Researcher: This site mixes exposed hydrophobic side chains with charged and polar ones, so a binder must cover greasy surface without stranding groups that would otherwise bond to water. The target is a CoA-binding domain-containing protein from an unclassified Helicobacter, possibly just one domain of it.

The target sequence is: MLDIKTALQEAKKIAIVGLSPDESKDSHQVGKYLQKIGYQIIPIYPKGENILGEKVYQELLEAIEDQKPDIVVVFRKAQACLQIALEVLKAKILPKVFWMQLGIWNPDARNILESKGIEVIENKCIKIEHQRILGE

The starting minibinder, 64 residues long, is: MSEEEREFALYYGMPENDEEFLAEATRFQEAIAAARDAGDVDLYLALIEEFEEFVDEFKERSQQ

Predicted structure:
Amino acid sequence: MLDIKTALQEAKKIAIVGLSPDESKDSHQVGKYLQKIGYQIIPIYPKGENILGEKVYQELLEAIEDQKPDIVVVFRKAQACLQIALEVLKAKILPKVFWMQLGIWNPDARNILESKGIEVIENKCIKIEHQRILGE
Amino acid sequence: MSEEEREFALYYGMPENDEEFLAEATRFQEAIAAARDAGDVDLYLALIEEFEEFVDEFKERSQQ
Repeated sequence: MLDIKTALQEAKKIAIVGLSPDESKDSHQVGKYLQKIGYQIIPIYPKGENILGEKVYQELLEAIEDQKPDIVVVFRKAQACLQIALEVLKAKILPKVFWMQLGIWNPDARNILESKGIEVIENKCIKIEHQRILGE
Repeated sequence: MSEEEREFALYYGMPENDEEFLAEATRFQEAIAAARDAGDVDLYLALIEEFEEFVDEFKERSQQ
């Protein structure tokens, strides 16, 4: 079982599904925080060319194949997480961690991802966990 | 949450403006949950596979 501390310390690239260009949104603030502390951020969003100075991918699988993120963070309704998980599983090189943000959990996404050895985190904010575990 | 974030969630699994897709996706997920709760592992896995095919077919038709 990969612990959260090790996952955060080893990761270099983090894909964020639902990274809004709207600076007032939690997803944007989390992405900005992660970028500030040294991660390469890979935004997945349906429109726009750049978010936080990074190329926007409209499709998660394309982003995973091009960039090979260590962690995929999801800011999407729980009902969408199974489809997102299935898309992750199509990749040739799987991310190590699938992270559903605060208020988001999906037992079916968890089941299929864990069956392929992907660590699943639910209902936690990656910014808060990073600050708690590593930022002290 | 902005309408843009809502629209993005729809693109990844449940397009808000496609009522037939949303209804069928909901039926799939309800059936998957029922099989999970019943402990019917074979049906559960088969339904997830069928759901994946359904989503893939929808995406192909939407991408001209």

Modeller: All the structures and binding effects we discuss are predicted by computation, and none is measured. The starting design is our first running best.

Researcher: What happens with G to T at position 13, in a binder loop?

Modeller: Predicted binding is reduced, and the starting design stays. G13 has no lasting target contact, and the mutant cannot be placed reliably. Perhaps the loop needs a backbone shape that glycine adopts more easily than branched threonine.

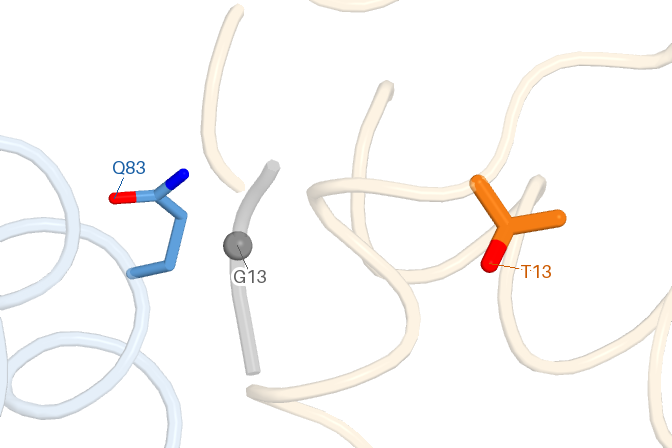
G to T at position 13, overlaid on the earlier pose near target Q83, with old in gray, new in orange and target residues in blue. Each close-up shows one of several predicted models, with close polar atoms joined by dashes; the description keeps to bonds found in a majority of the models.

Researcher: How about E to K at position 4 in helix 1, with Y to P at position 44 and K to Y at position 59 in helix 3?

Modeller: That mutant greatly underperforms in silico and has no dependable pose. Originally, binder Y44 hydrogen-bonds to target D108 and N111, and binder K59 pairs with target E87. Proline may disrupt helix 3, but the three effects cannot be separated.

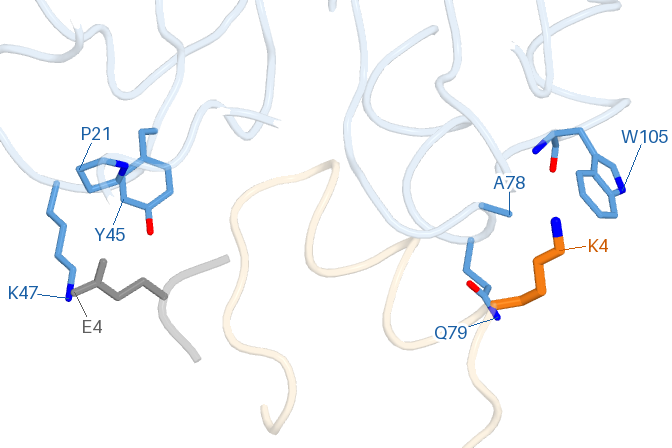
E to K at position 4, overlaid on the earlier pose, with target residues including Y45, K47 and Q79.

Researcher: And Y to W at position 44 alone?

Modeller: Predicted binding is improved, making this the running best. Tryptophan keeps a hydrogen bond to target D108, loses the one to N111, and packs against D108, N111 and I112. Its broader ring plausibly covers this patch better, although binder I48 loses contact with target I112.

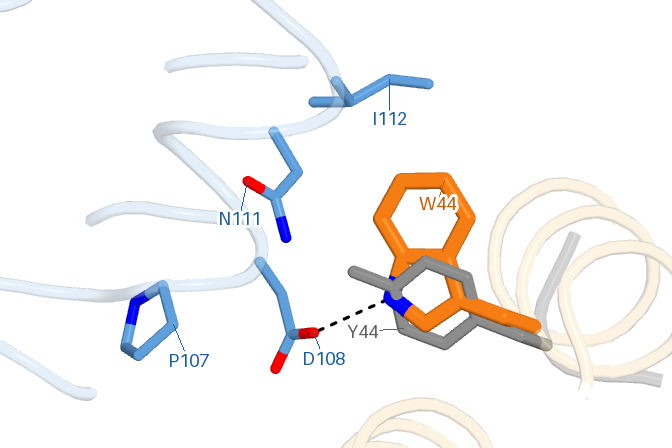
Y to W at position 44, beside target P107, D108, N111 and I112.

Researcher: What about Y to L at position 12, in helix 1?

Modeller: Predicted binding is essentially unchanged, so tyrosine stays. In the running best it touches target I44 and L60 and hydrogen-bonds to the L60 backbone. Leucine instead meets target A80 and I84, apparently an even trade.

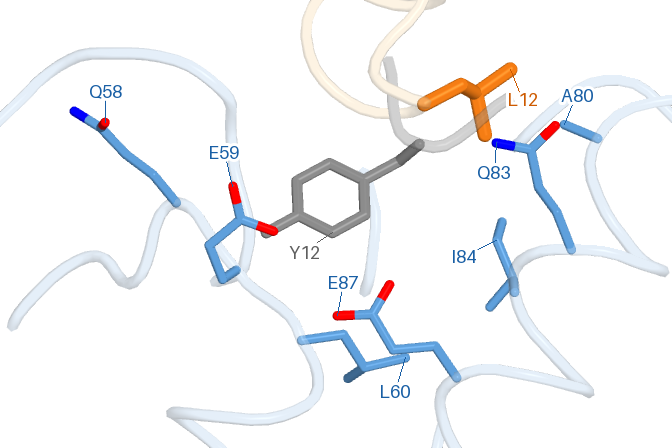
Y to L at position 12, with target residues including L60, A80 and I84.

Researcher: And M to V at position 1, the binder's N-terminus?

Modeller: It performs about the same in silico and is not kept. Neither side chain holds any persistent contact with the target.

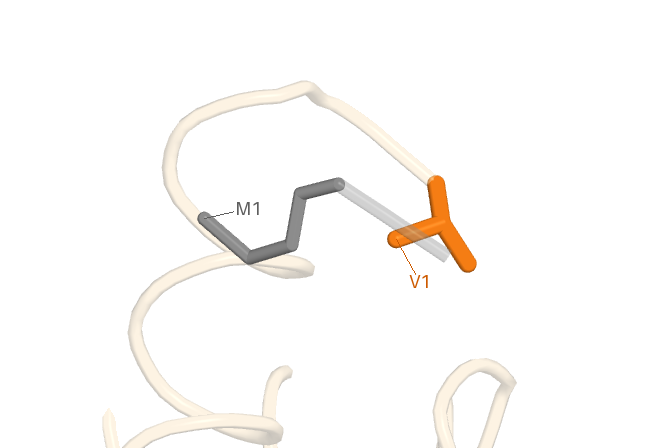
M to V at position 1, with the old binder overlaid on the new pose and no target residue nearby.

Researcher: Suppose we combine Y to E at position 11, Y to L at position 12, F to Y at position 21 and V to I at position 55, across all three helices?

Modeller: This outperforms the running best in silico and replaces it. The pose shifts. Binder Y11 only grazes target E59, whereas E11 packs against target I44, Y45 and P46, bonds backbone to backbone with L60, and forms a salt bridge with R76. Binder E7 also pairs with that arginine.

Binder L12 lies against target Q83, I84 and E87, the new Y21 hydroxyl allows a hydrogen bond to target Q83, and binder I55 makes only glancing contact. Acids beside an arginine make chemical sense, but the gain belongs to the whole set.

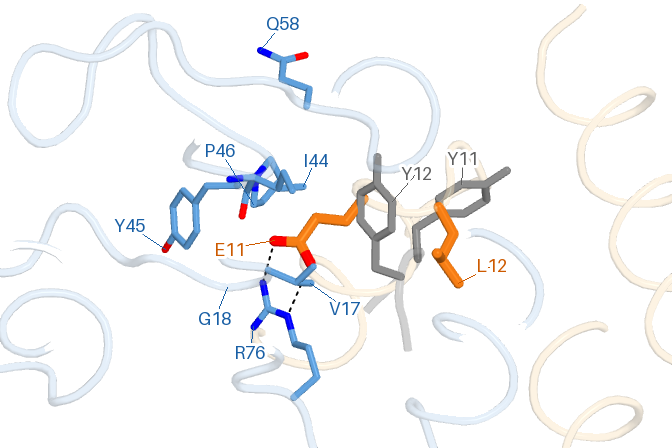
Y to L at position 12 and Y to E at position 11, with target residues including I44, Y45, P46 and R76.

Researcher: What does K to M at position 59 do?

Modeller: It leaves predicted binding about unchanged, and lysine stays. Methionine gives up the salt bridge to target E87 but also removes a positive charge near target K90, so the effects may cancel.

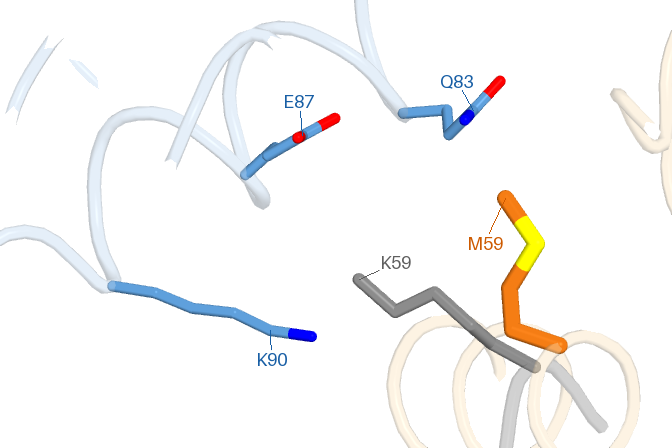
K to M at position 59, with target Q83, E87 and K90.

Researcher: Consider E to Q at position 7, L to F at position 10, M to R at position 14 and Y to N at position 21, from helix 1 to helix 2.

Modeller: Predicted binding is sharply reduced. Binder Q7 merely brushes target R76, position 10 leaves target P46, and position 21 loses its bond to target Q83. Binder R14 finds no steady partner, and E11 loses packing too. No single substitution can be blamed.

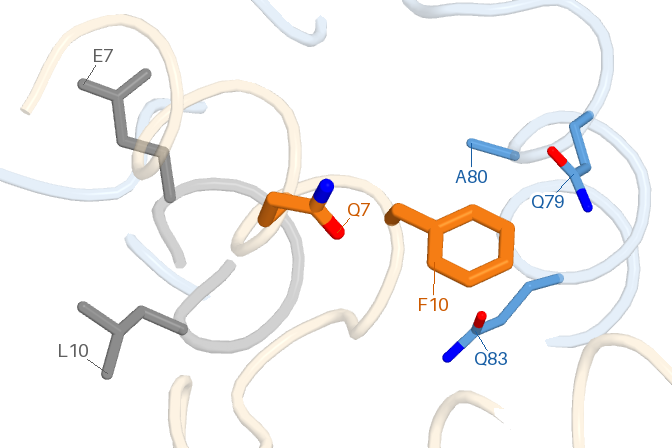
E to Q at position 7 and L to F at position 10, with the old binder overlaid on the new pose near target Q79, A80 and Q83.

Researcher: And E to K at position 7 by itself?

Modeller: Predicted binding is roughly unchanged, and glutamate stays. Lysine loses the hydrogen bond to target Y45, the packing against Y45 and P46, and the salt bridge to R76. The contacts do not explain why this costs so little.

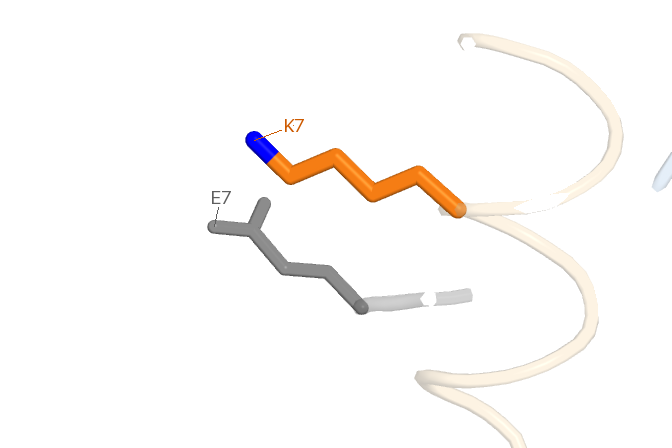
E to K at position 7, with the old binder overlaid on the new pose and no target residue nearby.

Researcher: What of F to L at position 8, Q to N at position 29 and Q to R at position 63, one per helix?

Modeller: The mutant underperforms in silico. Binder F8 covers target A80, Q83 and I84, while L8 meets target R76 instead. Binder N29 loses the hydrogen bond to the target's Q79 backbone, perhaps through shorter reach. Position 63 stays uninvolved at the interface, and the individual effects remain unresolved.

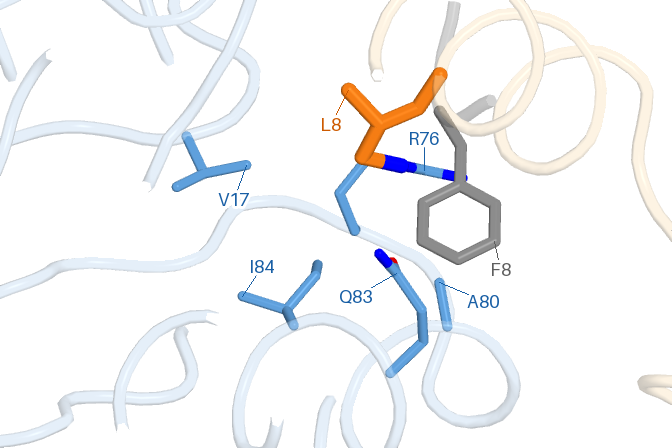
F to L at position 8, with target V17, R76, A80, Q83 and I84.

Researcher: How does F to R at position 51, in helix 3, fare?

Modeller: Predicted binding is greatly reduced, with no reliable placement. Phenylalanine rests on target L82, Q83 and L86. Arginine probably puts a charge where the leucines offer nothing to replace its water.

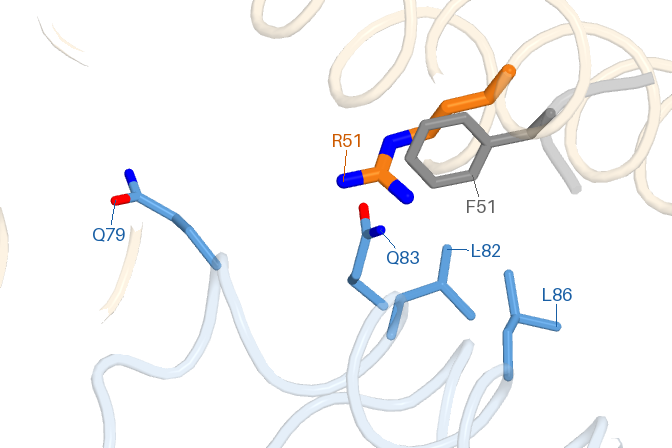
F to R at position 51, with target Q79, L82, Q83 and L86.

Researcher: Take F to Y at position 8, Q to E at position 29 and, in helix 3, D to T at position 56.

Modeller: Together they improve predicted binding and enter the running best. The more polar ring at position 8 lies against target R76, K77 and A80. Position 29 switches its hydrogen bond from target Q79 to Q83, while position 56 surrenders its salt bridge to target K90. The new contacts may outweigh that loss.

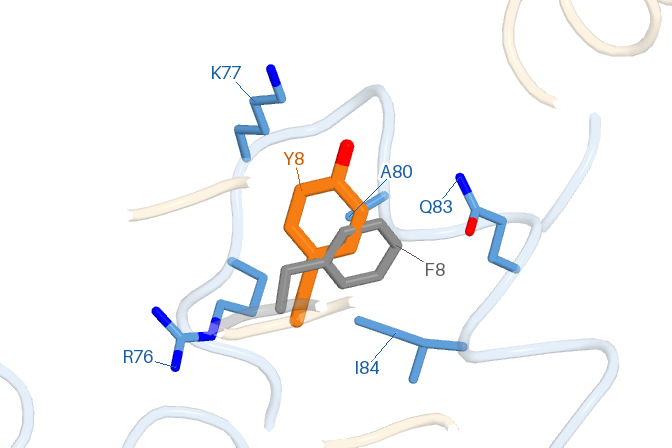
F to Y at position 8, with target R76, K77, A80, Q83 and I84.

Researcher: What about R to K at position 36, in helix 2?

Modeller: It underperforms badly in silico, leaving the pose uncertain. Arginine packs against target P107 and D108 and forms a salt bridge with D108. Lysine keeps the charge, so arginine's reach and flat guanidinium group probably matter.

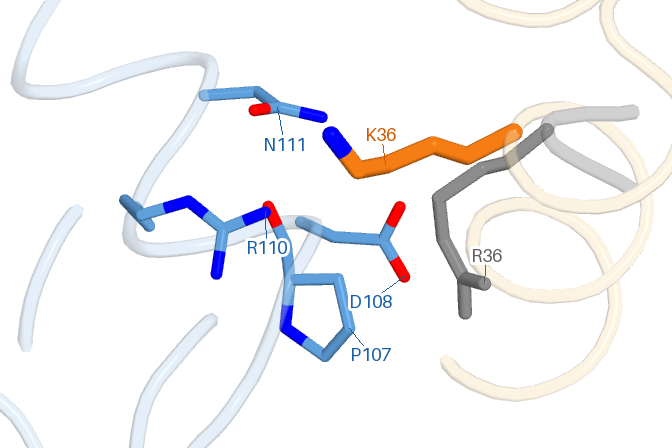
R to K at position 36, overlaid on the earlier pose near target P107, D108, R110 and N111.

Researcher: And E to W at position 11?

Modeller: Predicted binding is strongly reduced. Tryptophan packs more widely, reaching target V17 and Q58, but loses the R76 salt bridge and L60 backbone bond. Binder E4 and E5 also release target K77. Extra bulk seems a poor exchange for these polar interactions.

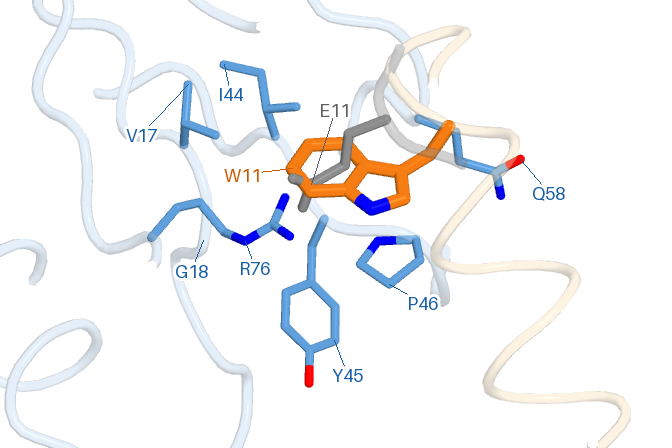
E to W at position 11, with target residues including V17, I44, Q58 and R76.

Researcher: What follows from E to S at position 52, in helix 3?

Modeller: Predicted binding is greatly improved, giving a new running best. Glutamate only skims target L86 and K90, whereas serine packs against L86 and makes a backbone hydrogen bond to K90. The smaller residue may let the helices settle together. Binder K59 also no longer sits near the like charge of target K90.

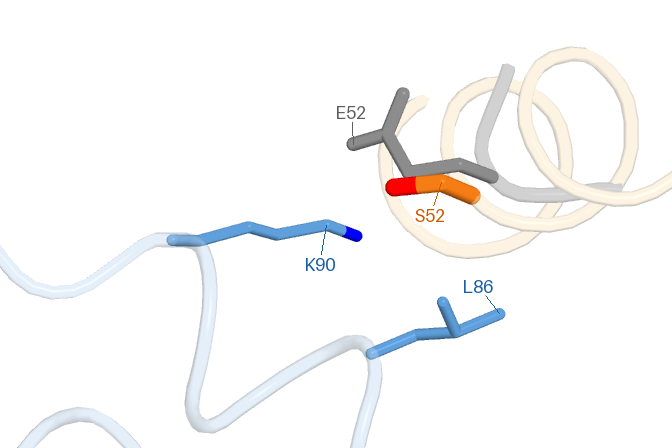
E to S at position 52, with target L86 and K90.

Researcher: How about Y to F at position 8, with F to Y at position 28 and E to V at position 29 in helix 2?

Modeller: This underperforms by a wide margin in silico. The ring at position 8 returns to target A80, Q83 and I84, and binder E5 loses target K77. Valine cannot reproduce glutamate's hydrogen bonds, here to target Q79 and Q83. Position 28 has no steady contact either way, though any of the three could contribute.

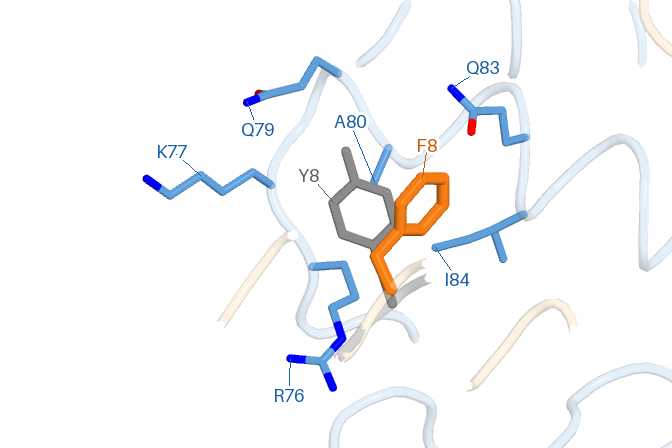
Y to F at position 8, with target residues including R76, K77, A80 and I84.

Researcher: And A to V at position 9, in helix 1?

Modeller: The mutant outperforms in silico and becomes the running best. Neither residue consistently touches the target, and binder E3 loses a salt bridge to target K47, so the contacts leave this gain unexplained.

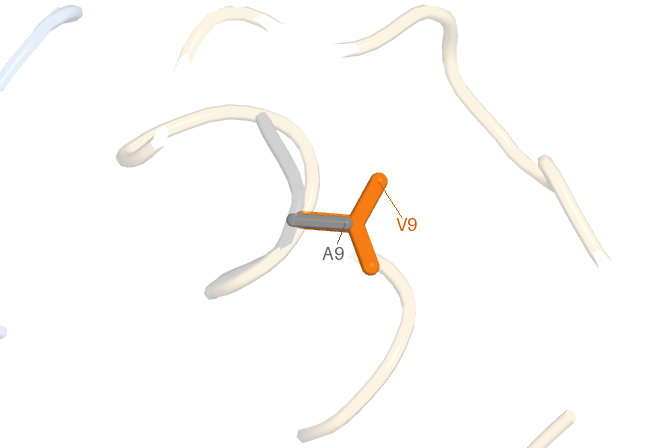
A to V at position 9, with no target residue close enough to draw.

Researcher: What does R to H at position 36 do?

Modeller: Predicted binding is sharply reduced. Histidine hydrogen-bonds to target N111 but loses arginine's contacts with P107 and D108, and binder W44 stops packing against that aspartate. As with lysine, arginine's particular shape seems hard to replace, and histidine is also mostly uncharged.

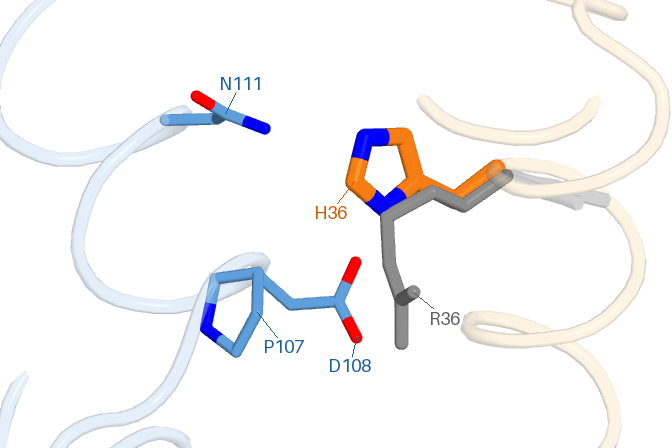
R to H at position 36, with target P107, D108 and N111.

Researcher: And E to D at position 4?

Modeller: It heavily underperforms in silico. Glutamate lies along target R76 and K77 and hydrogen-bonds to the K77 backbone. Aspartate holds none of these contacts despite having the same charge, which suggests it is too short.

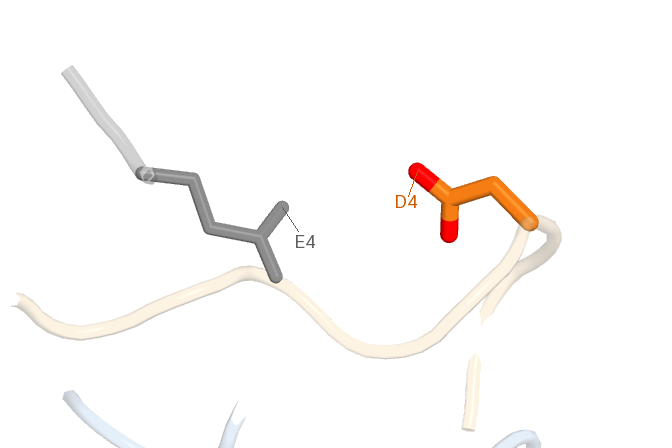
E to D at position 4, with the old binder overlaid on the new pose and no target residue nearby.

Researcher: Which design is best overall?

Modeller: The running best that acquires V9. Its modelled interface is confident, and its predicted binding is greatly improved over the start.

Its sequence is: MSEEEREYVLELGMPENDEEYLAEATRFEEAIAAARDAGDVDLWLALIEEFSEFITEFKERSQQ

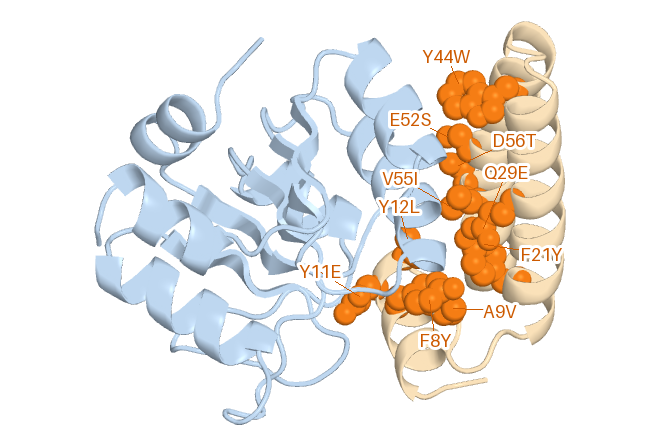
The whole final complex, with the target pale blue, the binder pale orange and side chains that differ from the start as orange spheres.

Researcher: What does this target want from a binder?

Modeller: On helix 1, the predictions favor glutamates at positions 4 and 11, facing target R76 and K77. They favor arginine at 36 and tryptophan at 44 around target D108, phenylalanine at 51 against target L82 and L86, and a small serine at 52. Binder Y8, L12, Y21 and E29 add packing and hydrogen bonds, though they show gains only within combinations. Valine is favored at 9 without steady target contact, while the salt bridges from positions 7 and 59 appear dispensable.

The predictions argue against a charge at 51, a bulky ring at 11, a shorter acid at 4, lysine or histidine at 36, and threonine for the loop glycine at 13.